# Editing a nanobody against an intradiol dioxygenase domain protein

The target is an intradiol ring-cleavage dioxygenase domain-containing protein from Pseudomonadota.

Target sequence: MAGLAVTVAAAALPLSARAGSSLPGHASPAVAAERGRGLAKPAACTPGTLAQTEGPYYTPSTPRRANLREPDSRGEPLILRGLVLTPDCRPLSGAVIDLWHCDERGRYDNEGFRYRGHQVADGAGAFRFETIRPGRYAGRTPHFHVKVQGGTTARLTTQLYFPDLPRNNAGDAIYRDELLLHLRREDDTWQARRRLESPLHETAVAAHRAPHHDGEDGR

Starting nanobody, numbered sequentially: EVQLLESGGGLVQPGGSLRLSCAASGRTFSKSVMAWFRQAPGKERELVSEINYKGYTVYADSVKGRFTISRDNSKNTLYLQMNSLKPEDTAVYYCNALLFGPSDVSSYWGQGTLVTVSS

This is the structural model for those sequences.
Amino acid sequence: MAGLAVTVAAAALPLSARAGSSLPGHASPAVAAERGRGLAKPAACTPGTLAQTEGPYYTPSTPRRANLREPDSRGEPLILRGLVLTPDCRPLSGAVIDLWHCDERGRYDNEGFRYRGHQVADGAGAFRFETIRPGRYAGRTPHFHVKVQGGTTARLTTQLYFPDLPRNNAGDAIYRDELLLHLRREDDTWQARRRLESPLHETAVAAHRAPHHDGEDGR
Amino acid sequence: EVQLLESGGGLVQPGGSLRLSCAASGRTFSKSVMAWFRQAPGKERELVSEINYKGYTVYADSVKGRFTISRDNSKNTLYLQMNSLKPEDTAVYYCNALLFGPSDVSSYWGQGTLVTVSS
């Protein structure tokens, strides 16, 4: 006997908070104290993950798959692992992580789904992809594009960068140090790790202004 | 909103076949990622198969070669052809739709249809 149909589009509720604790993360960026909004938040374990532009090459409705390599794939093998979390560092089980990147020569597949796919985070908020290190293109350092959304959170769109390419990174106007992967080589495969915080929905106060999409275009 | 209604479940002997259907109504079937999940008693819900709007398919290892997912966008209907059924295929089967919108991803579930494989 199955339950009723479930609609996942839920309004985000403000984080429940107790009055003025000295918890770490009470100084979380730009929250209530600067704006006179008096709700004390739980301490954040880290600042939220920085958003960046989607860019021009996203294709929605990707296949659900962990292995993005195909039999003819070239480039250096890489396993990307991570955790999807709320801003207060709780796992977002069931979060959708949607990954896309160019091939080893900097070319995006805009006709199909080569190096595009999504995963759904497990009970610990964990996700995993098998892929390659992407190449360079058009003045951009090698990077991954990612979108992340939990059931009750807004969608994060951002990019992830490689720490072992400082010259390429310095030449990329969009690059941010805050978005580096933790990268190690094990055997013949790169191991990349990252934590991603999916942001809360805007509050009811924001409903008085003209709506904007969460996505940030590079236009 | 999307509403999903499964049908085609029932009792079948081992080795038999069933065809499940999921009728979708409401917005945008044609750009969705559609899937079948199942949940056996006492177990977690698991992915059975998935198909995107361009026909890329994914199958669980346990059903590969026996089950076939398909979609008919003109009828807004998702199908699962289940052949060579085994007792371990007994479960409630759920239709799922993921809509990758410009600002969010929305997930919709049907109420499920029961498949029982038993002699």
């Amino acid at each position: 006997m199955a339950g009723l149909a479930v609609t996942v589009a839920a309004a985000a509720l403000p984080l429940s908070a107790r009055a003025g604790s000295s918890l770490p993360g009470h100084a979380s960026p730009a929250v209530a104290a600067e704006r006179g909004r008096g709700l004390a938040k739980p301490a954040a374990c880290t600042p939220g993950t920085l958003a960046q532009t989607e860019g021009p090459y996203y294709t929605p409705s990707t296949p659900r798959r962990a292995n993005l390599r195909e039999p003819d794939s070239r480039g250096e093998p890489l396993i990307l692992r991570g955790l999807v979390l709320t801003p207060d560092c709780r796992p977002l089980s069931g979060a959708v992580i949607d990954l896309w990147h160019c091939d080893e020569r900097g070319r995006y597949d805009n006709e199909g789904f080569r190096y595009r796919g999504h995963q759904v985070a497990d009970g610990a908020g964990a996700f995993r992809f098998e892929t390659i290190r992407p190449g360079r293109y058009a003045g951009r350092t090698p990077h991954f594009h990612v979108k992340v959304q939990g059931g009750t959170t807004a969608r994060l769109t951002t990019q992830l960068y490689f720490p072992d390419l400082p010259r390429n990174n310095a030449g990329d106007a969009i690059y941010r140090d805050e978005l580096l992967l933790h990268l190690r080589r094990e055997d013949d495969t790169w191991q990349a790790r990252r934590r991603l915080e999916s942001p809360l929905h805007e509050t009811a106060v924001a409903a008085h202004r003209a709506p904007h999409h969460d996505g940030e275009d590079g236009r | 909103e999307v509403q999903l209604l499964e049908s085609g479940g029932g009792l079948v002997q081992p080795g038999g076949s069933l065809r499940l259907s999921c009728a979708a109504s409401g917005r945008t079937f044609s750009k969705s990622v559609m899937a079948w999940f199942r949940q056996a008693p006492g177990k977690e819900r698991e992915l059975v198969s998935e198909i995107n709007y361009k026909g890329y398919t994914v199958y669980a290892d346990s059903v590969k070669g026996r089950f076939t997912i398909s979609r008919d966008n003109s009828k807004n209907t998702l199908y699962l052809q289940m052949n060579s059924l085994k007792p371990e295929d007994t479960a409630v089967y759920y239709c799922n739709a993921l809509l990758f919108g410009p600002s969010d991803v929305s997930s919709y579930w049907g109420q499920g249809t029961l498949v029982t494989v038993s002699s």

All structures and outcomes here come from computed predictions, not from measurements.

## Val105→Tyr + Ser107→Arg

Q: In CDR3, Val105 meets target Gln149 and Arg155, while Ser107 has no steady partner. How does enlarging both fare?

A: This candidate is a better predicted binder and becomes the template. The pose shifts, and Tyr105 adds packing against target Val96, Lys147 and Gln149 and a hydrogen bond to Asp98. Tyrosine probably drives the gain, since Arg107 lies near the target's like-charged Arg64.

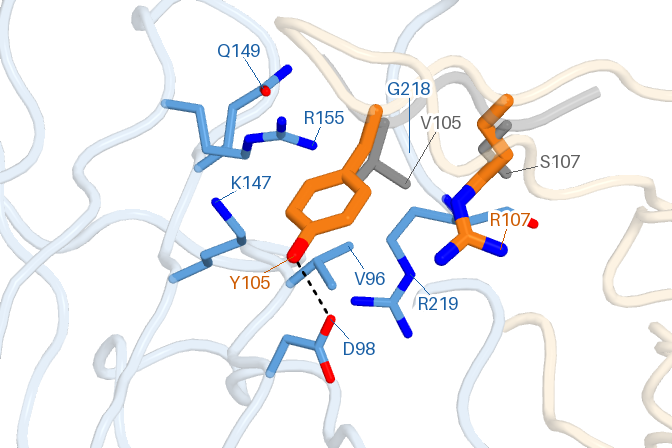
Val105→Tyr + Ser107→Arg near target Asp98, Lys147 and Arg155, with old side chains gray, new ones orange and target residues blue. Dashes in these pictures mark polar contacts in a single prediction; the discussion ignores those that don't recur across predictions.

## Gly101→Trp + Ser103→Tyr

Q: Gly101's backbone hydrogen-bonds to target Arg155, which Ser103 grazes. What do two aromatics do here?

A: The modelled interaction gets much weaker. Trp101 only brushes the target, Tyr103 finds no partner, and binder Pro102 and Tyr105 lose backbone hydrogen bonds. The bulk may displace CDR3.

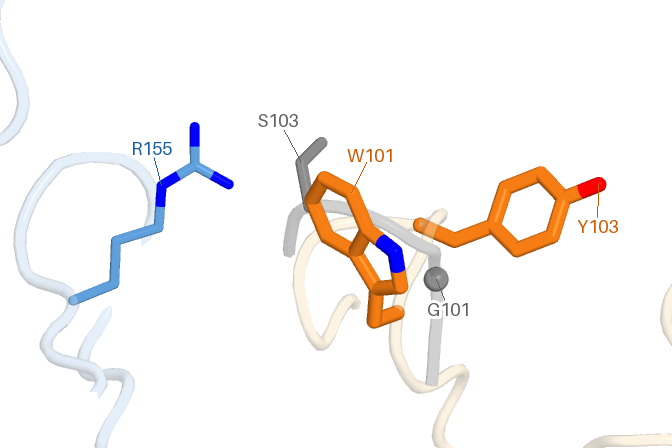
Gly101→Trp + Ser103→Tyr beside target Arg155.

## Tyr56→Phe + Ser106→Asn

Q: CDR2's Tyr56 rests on target Pro63 and Phe113; CDR3's Ser106 makes no lasting contact. What follows from these edits?

A: They are computed to be unfavorable. Phe56 keeps both partners and Asn106 gains none, so local contacts offer no explanation. Elsewhere, binder Glu50 trades its salt bridge with target Arg64 for a bond to that residue's backbone.

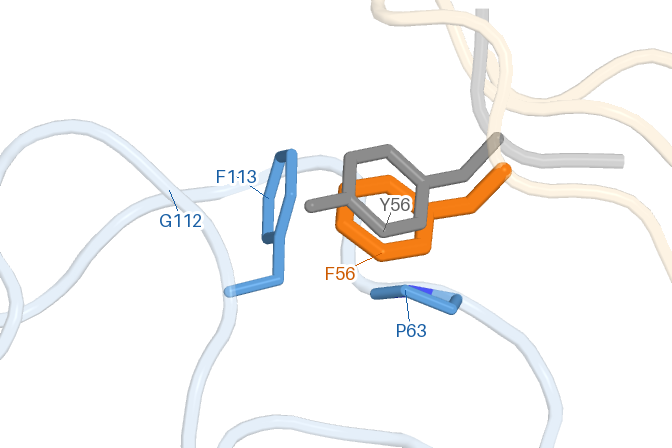
Tyr56→Phe beside target Pro63 and Phe113.

## Tyr56→Phe + Arg107→His

Q: What if the same Tyr56 edit accompanies replacement of Arg107, the charge near target Arg64?

A: The candidate is a poorer predicted binder. Phe56 packs as before, and His107 skims target Val96 in a shifted pose. Both Phe56 candidates suggest the hydroxyl matters, though neither isolates it.

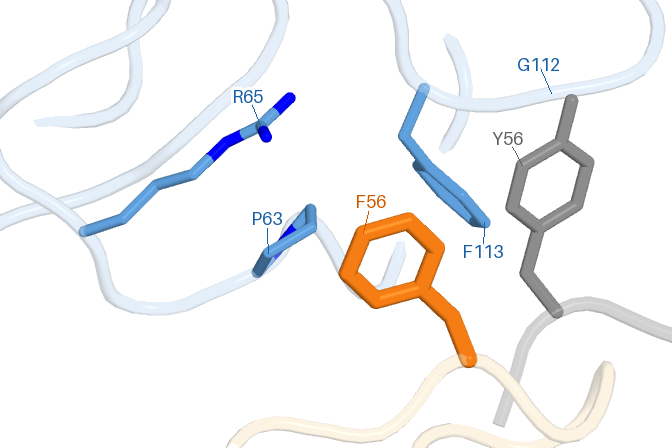
Tyr56→Phe with target Pro63, Arg65 and Phe113.

## Phe100→Tyr + Tyr105→Val

Q: CDR3's Phe100 lies against target Pro60, Ser61 and His118, and Tyr105 bonds to target Asp98. How does this pair fare?

A: It is predicted to be strongly deleterious, leaving no reliable pose. Valine cannot match tyrosine's reach, and a hydroxyl at 100 may fit poorly.

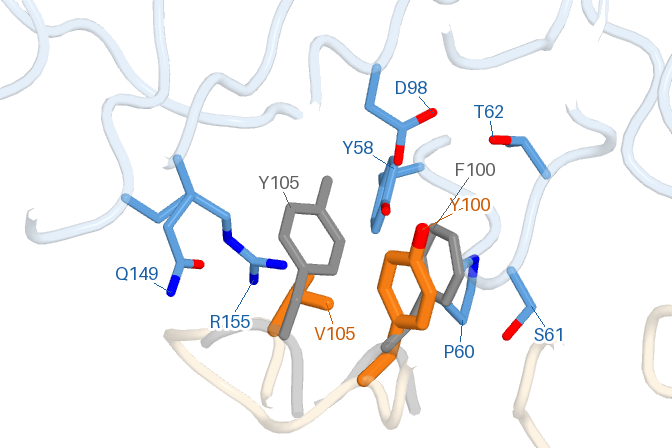
Phe100→Tyr + Tyr105→Val near target Pro60, Ser61 and Asp98.

## Val33→Ile + Tyr105→Val

Q: CDR1's Val33 touches target Ser61, while Tyr105 spans target Val96, Lys147 and Gln149. What happens with these aliphatic replacements?

A: The modelled interaction weakens sharply. Ile33 still meets Ser61, but Val105 keeps only its backbone bond to Gln149. Losing the tyrosine is the likelier cause.

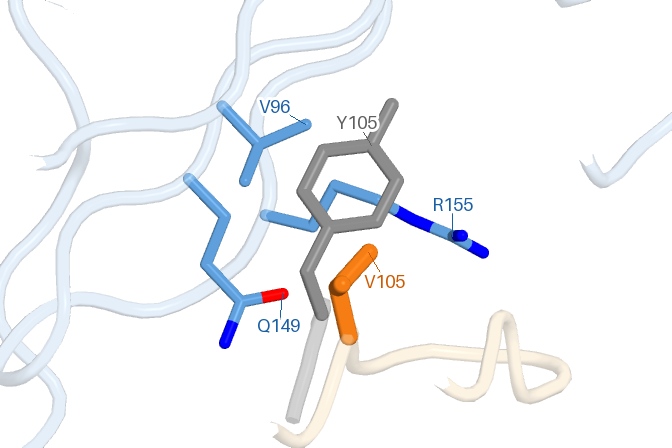
Tyr105→Val with target Val96, Gln149 and Arg155, the old binder overlaid on the new pose.

## Gly101→Arg + Tyr105→Asp

Q: Gly101 and Tyr105 both contact target Arg155. What comes of charging them?

A: The edits are predicted to be very harmful, and no dependable pose emerges. Aspartate gives up the ring and may be repelled by target Asp98, while arginine could be repelled by Arg155.

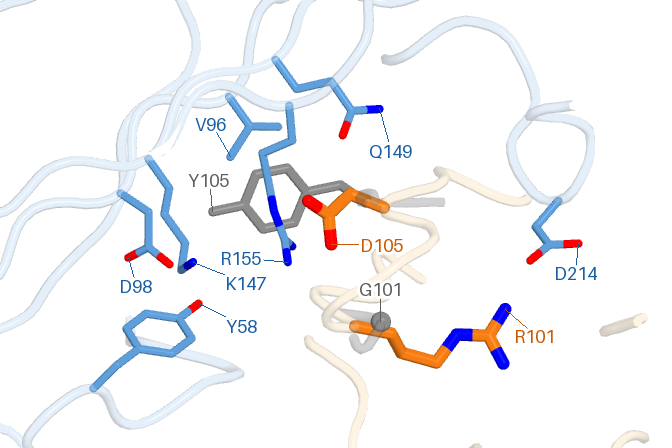
Gly101→Arg + Tyr105→Asp overlaid on the template's pose near target Asp98, Lys147 and Arg155.

## Glu50→Gly + Asp104→Gln

Q: CDR2's Glu50 engages target Arg64 and His118; CDR3's Asp104 meets target Gln149 and Arg155. What does removing both acids do?

A: It is computed to be highly unfavorable, with the binder's placement uncertain. Each acid faces an arginine, so lost charge complementarity is a plausible reason.

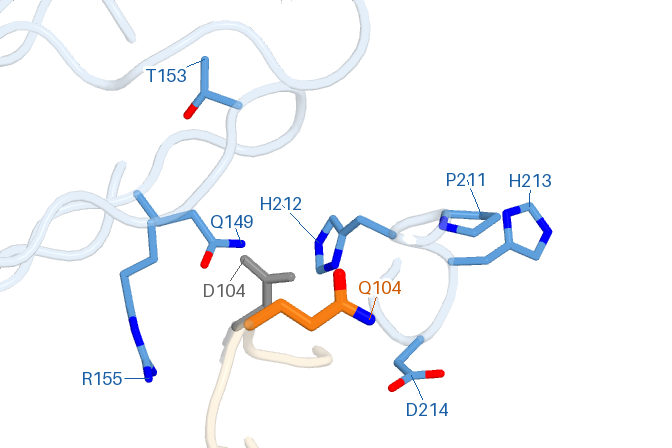
Asp104→Gln overlaid on the template's pose near target Gln149 and Arg155.

## Pro102→Asp + Arg107→Leu

Q: Pro102's backbone bonds to target Arg155, and Arg107 neighbors target Arg64. How do an acid and a leucine compare?

A: This is a much poorer predicted binder. Asp102 keeps the backbone bond without adding a salt bridge, and Leu107 meets target Val8 as the pose moves. Proline's rigidity may have supported the loop.

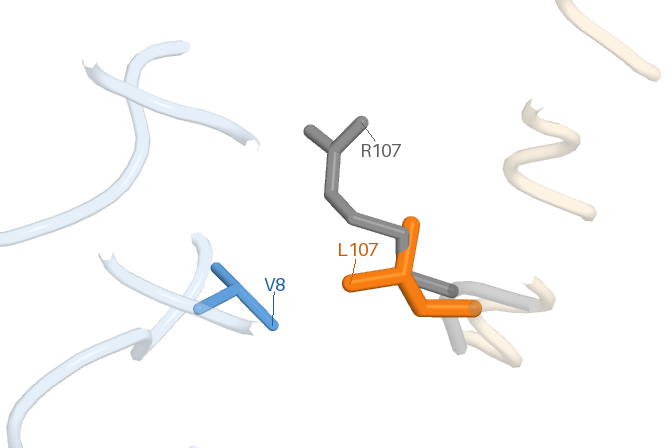
Arg107→Leu beside target Val8, the old binder overlaid on the new pose.

## Val33→Phe + Ser106→Asn

Q: Val33 sits against target Ser61, and Ser106 has no regular partner. What is the effect of enlarging them?

A: Predicted binding gets far weaker, with no convincing pose. A ring at 33 may crowd the target loop, though Asn106 could contribute.

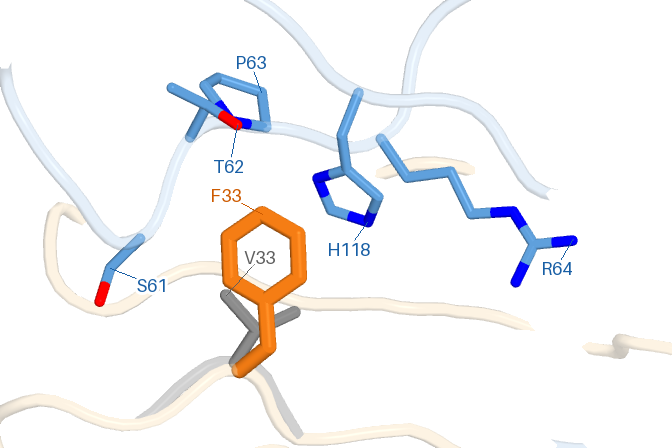
Val33→Phe overlaid on the template's pose near target Ser61, Pro63 and Arg64.

## Asn96→Tyr + Ser103→Asn

Q: Asn96, at the base of CDR3, has no steady target contact, and Ser103 just reaches target Arg155. How do these edits fare?

A: They are predicted to be severely deleterious, and the complex has no trustworthy pose. The old contacts do not explain this; CDR3's shape may be disturbed.

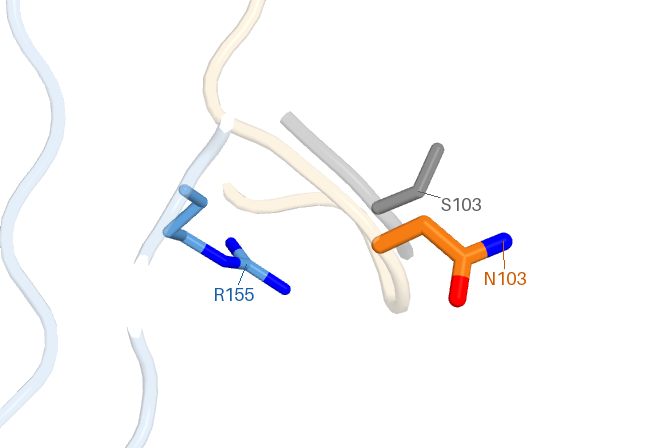
Ser103→Asn beside target Arg155.

## Gly101→Pro + Arg107→Ser

Q: Gly101 offers target Arg155 only a backbone bond, and Arg107 remains near target Arg64. What do proline and the original serine bring?

A: The modelled interaction gets stronger, making this the template. In a shifted pose, Pro101 nestles against target Tyr58, Lys147 and Arg155, while Ser107 has no steady contact. Compact packing, a stiffer loop and relief of repulsion may all help.

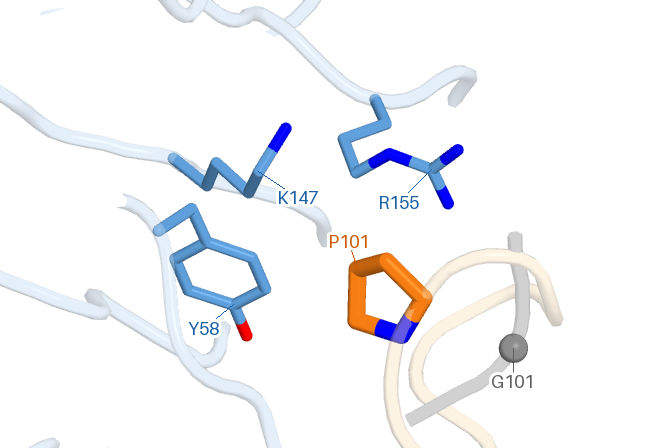
Gly101→Pro with target Tyr58, Lys147 and Arg155.

## Phe100→His + Ser103→Gly

Q: Phe100 now covers target Pro60, Ser61, Thr62 and His118, and Ser103's backbone bonds to target Arg155. What results from these edits?

A: The pair is predicted to be harmful. Gly103 keeps its bond. His100 hydrogen-bonds to target Tyr58 and Ser61 but leaves Pro60 and His118, suggesting that polar bonds do not repay the lost packing.

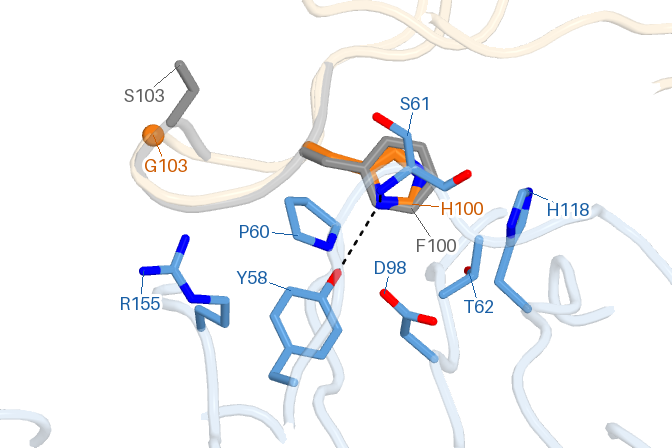
Phe100→His + Ser103→Gly near target Tyr58, Ser61, His118 and Arg155.

## Tyr56→Ile + Pro102→Phe

Q: Tyr56 leans on target Pro63 and Phe113, while Pro102 lightly touches target Arg155. How does this hydrophobic pair perform?

A: It is computed to be very unfavorable, yielding no credible pose. Isoleucine lacks a flat aromatic face, and phenylalanine may reshape CDR3.

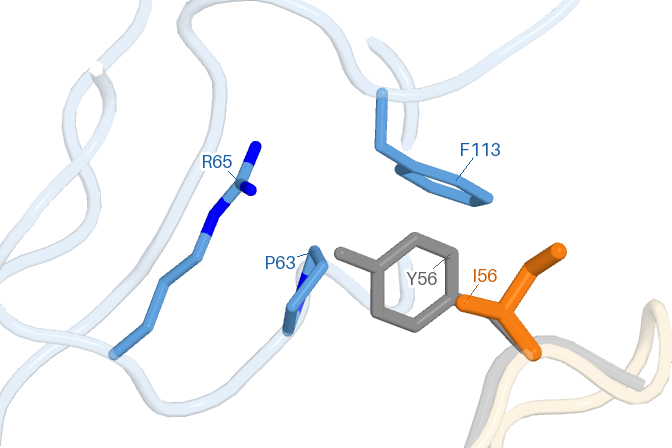
Tyr56→Ile overlaid on the template's pose near target Pro63 and Phe113.

## Leu98→Phe + Tyr105→His

Q: CDR3's Leu98 contacts target His118, and Tyr105 now hydrogen-bonds to target Tyr58 and Asp98. What do different rings do?

A: They make a far poorer predicted binder whose position is unresolved. Histidine is probably too short for tyrosine's bonds, and Phe98 may crowd His118.

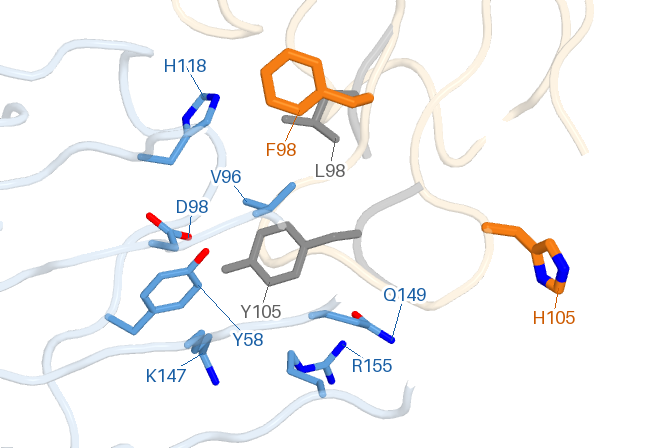
Leu98→Phe + Tyr105→His overlaid on the template's pose near target Tyr58, Asp98 and His118.

## Ser32→Val + Tyr56→Asp

Q: CDR1's Ser32 grazes target Ser61, and Tyr56 covers target Pro63 and Phe113. What is the outcome of replacing both?

A: The modelled interaction gets weaker. Val32 still grazes Ser61, but Asp56 loses Pro63 and scarcely reaches Phe113. The pose shifts, and binder Lys31 and Asn52 lose their bonds to Ser61. A small acid probably suits this nonpolar patch poorly.

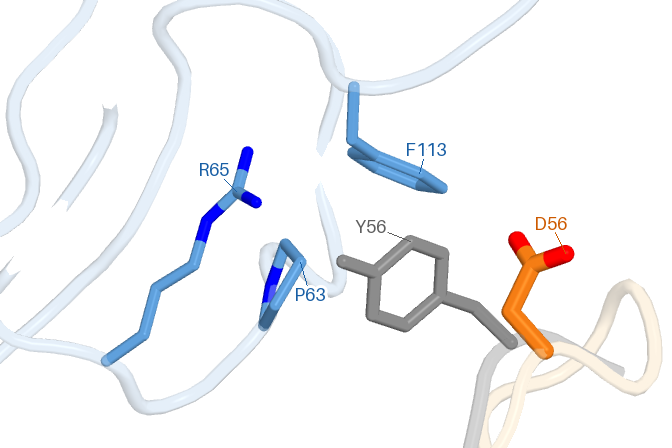
Tyr56→Asp with target Pro63, Arg65 and Phe113.

## Phe100→Leu + Pro101→Leu

Q: Phe100 fits against target Pro60 through Thr62 and His118; Pro101 meets target Tyr58, Lys147 and Arg155. How do two leucines fare?

A: They are predicted to be highly deleterious, with no well-defined pose. Shape and rigidity appear to matter here beyond hydrophobicity alone.

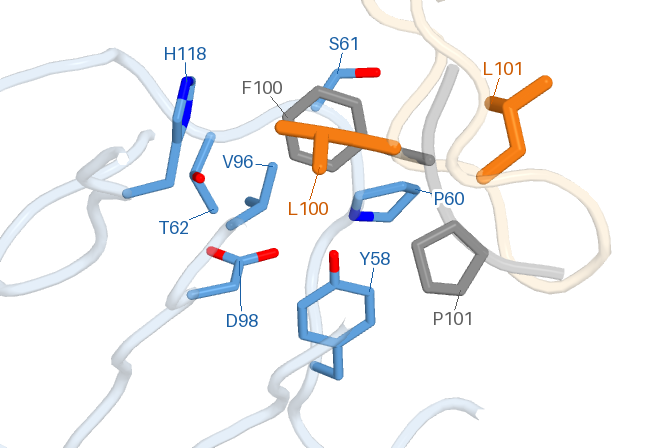
Phe100→Leu + Pro101→Leu near target Tyr58, Pro60 and His118.

## What this target wants from a binder

The best design is the Gly101→Pro + Arg107→Ser candidate, which differs from the start only by Gly101→Pro + Val105→Tyr. It is a far better predicted binder than the start, with a moderately confident interface.

Final sequence: EVQLLESGGGLVQPGGSLRLSCAASGRTFSKSVMAWFRQAPGKERELVSEINYKGYTVYADSVKGRFTISRDNSKNTLYLQMNSLKPEDTAVYYCNALLFPPSDYSSYWGQGTLVTVSS

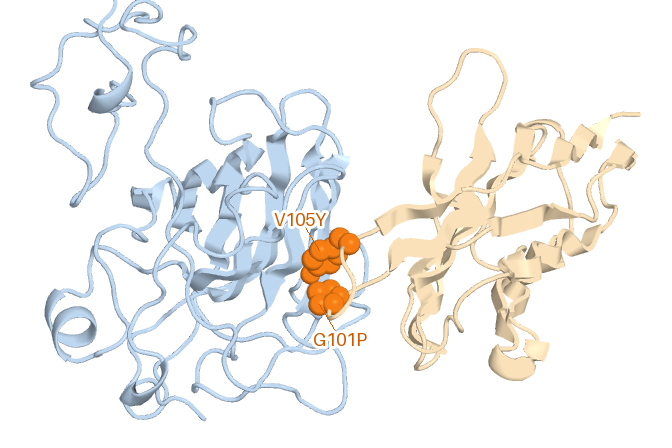
The final complex, with the target pale blue, the binder pale orange and side chains differing from the start as orange spheres.

The predictions favor tyrosine at binder position 105, whose ring lies across the target's strands and whose hydroxyl can reach Tyr58 and Asp98. Nearby, they favor compact Pro101, Phe100 against the target's Pro60–Thr62 loop, and Leu98 against target His118. In CDR2 they favor Tyr56 on target Pro63 and Phe113. The binder's acids, Glu50 and Asp104, suit target Arg64 and Arg155 respectively.

The predictions argue against long or bulky side chains at binder positions 33 and 101, replacing Pro102, and shortening Tyr56 or Tyr105. Because every candidate carries two edits, these single-position preferences remain inferences.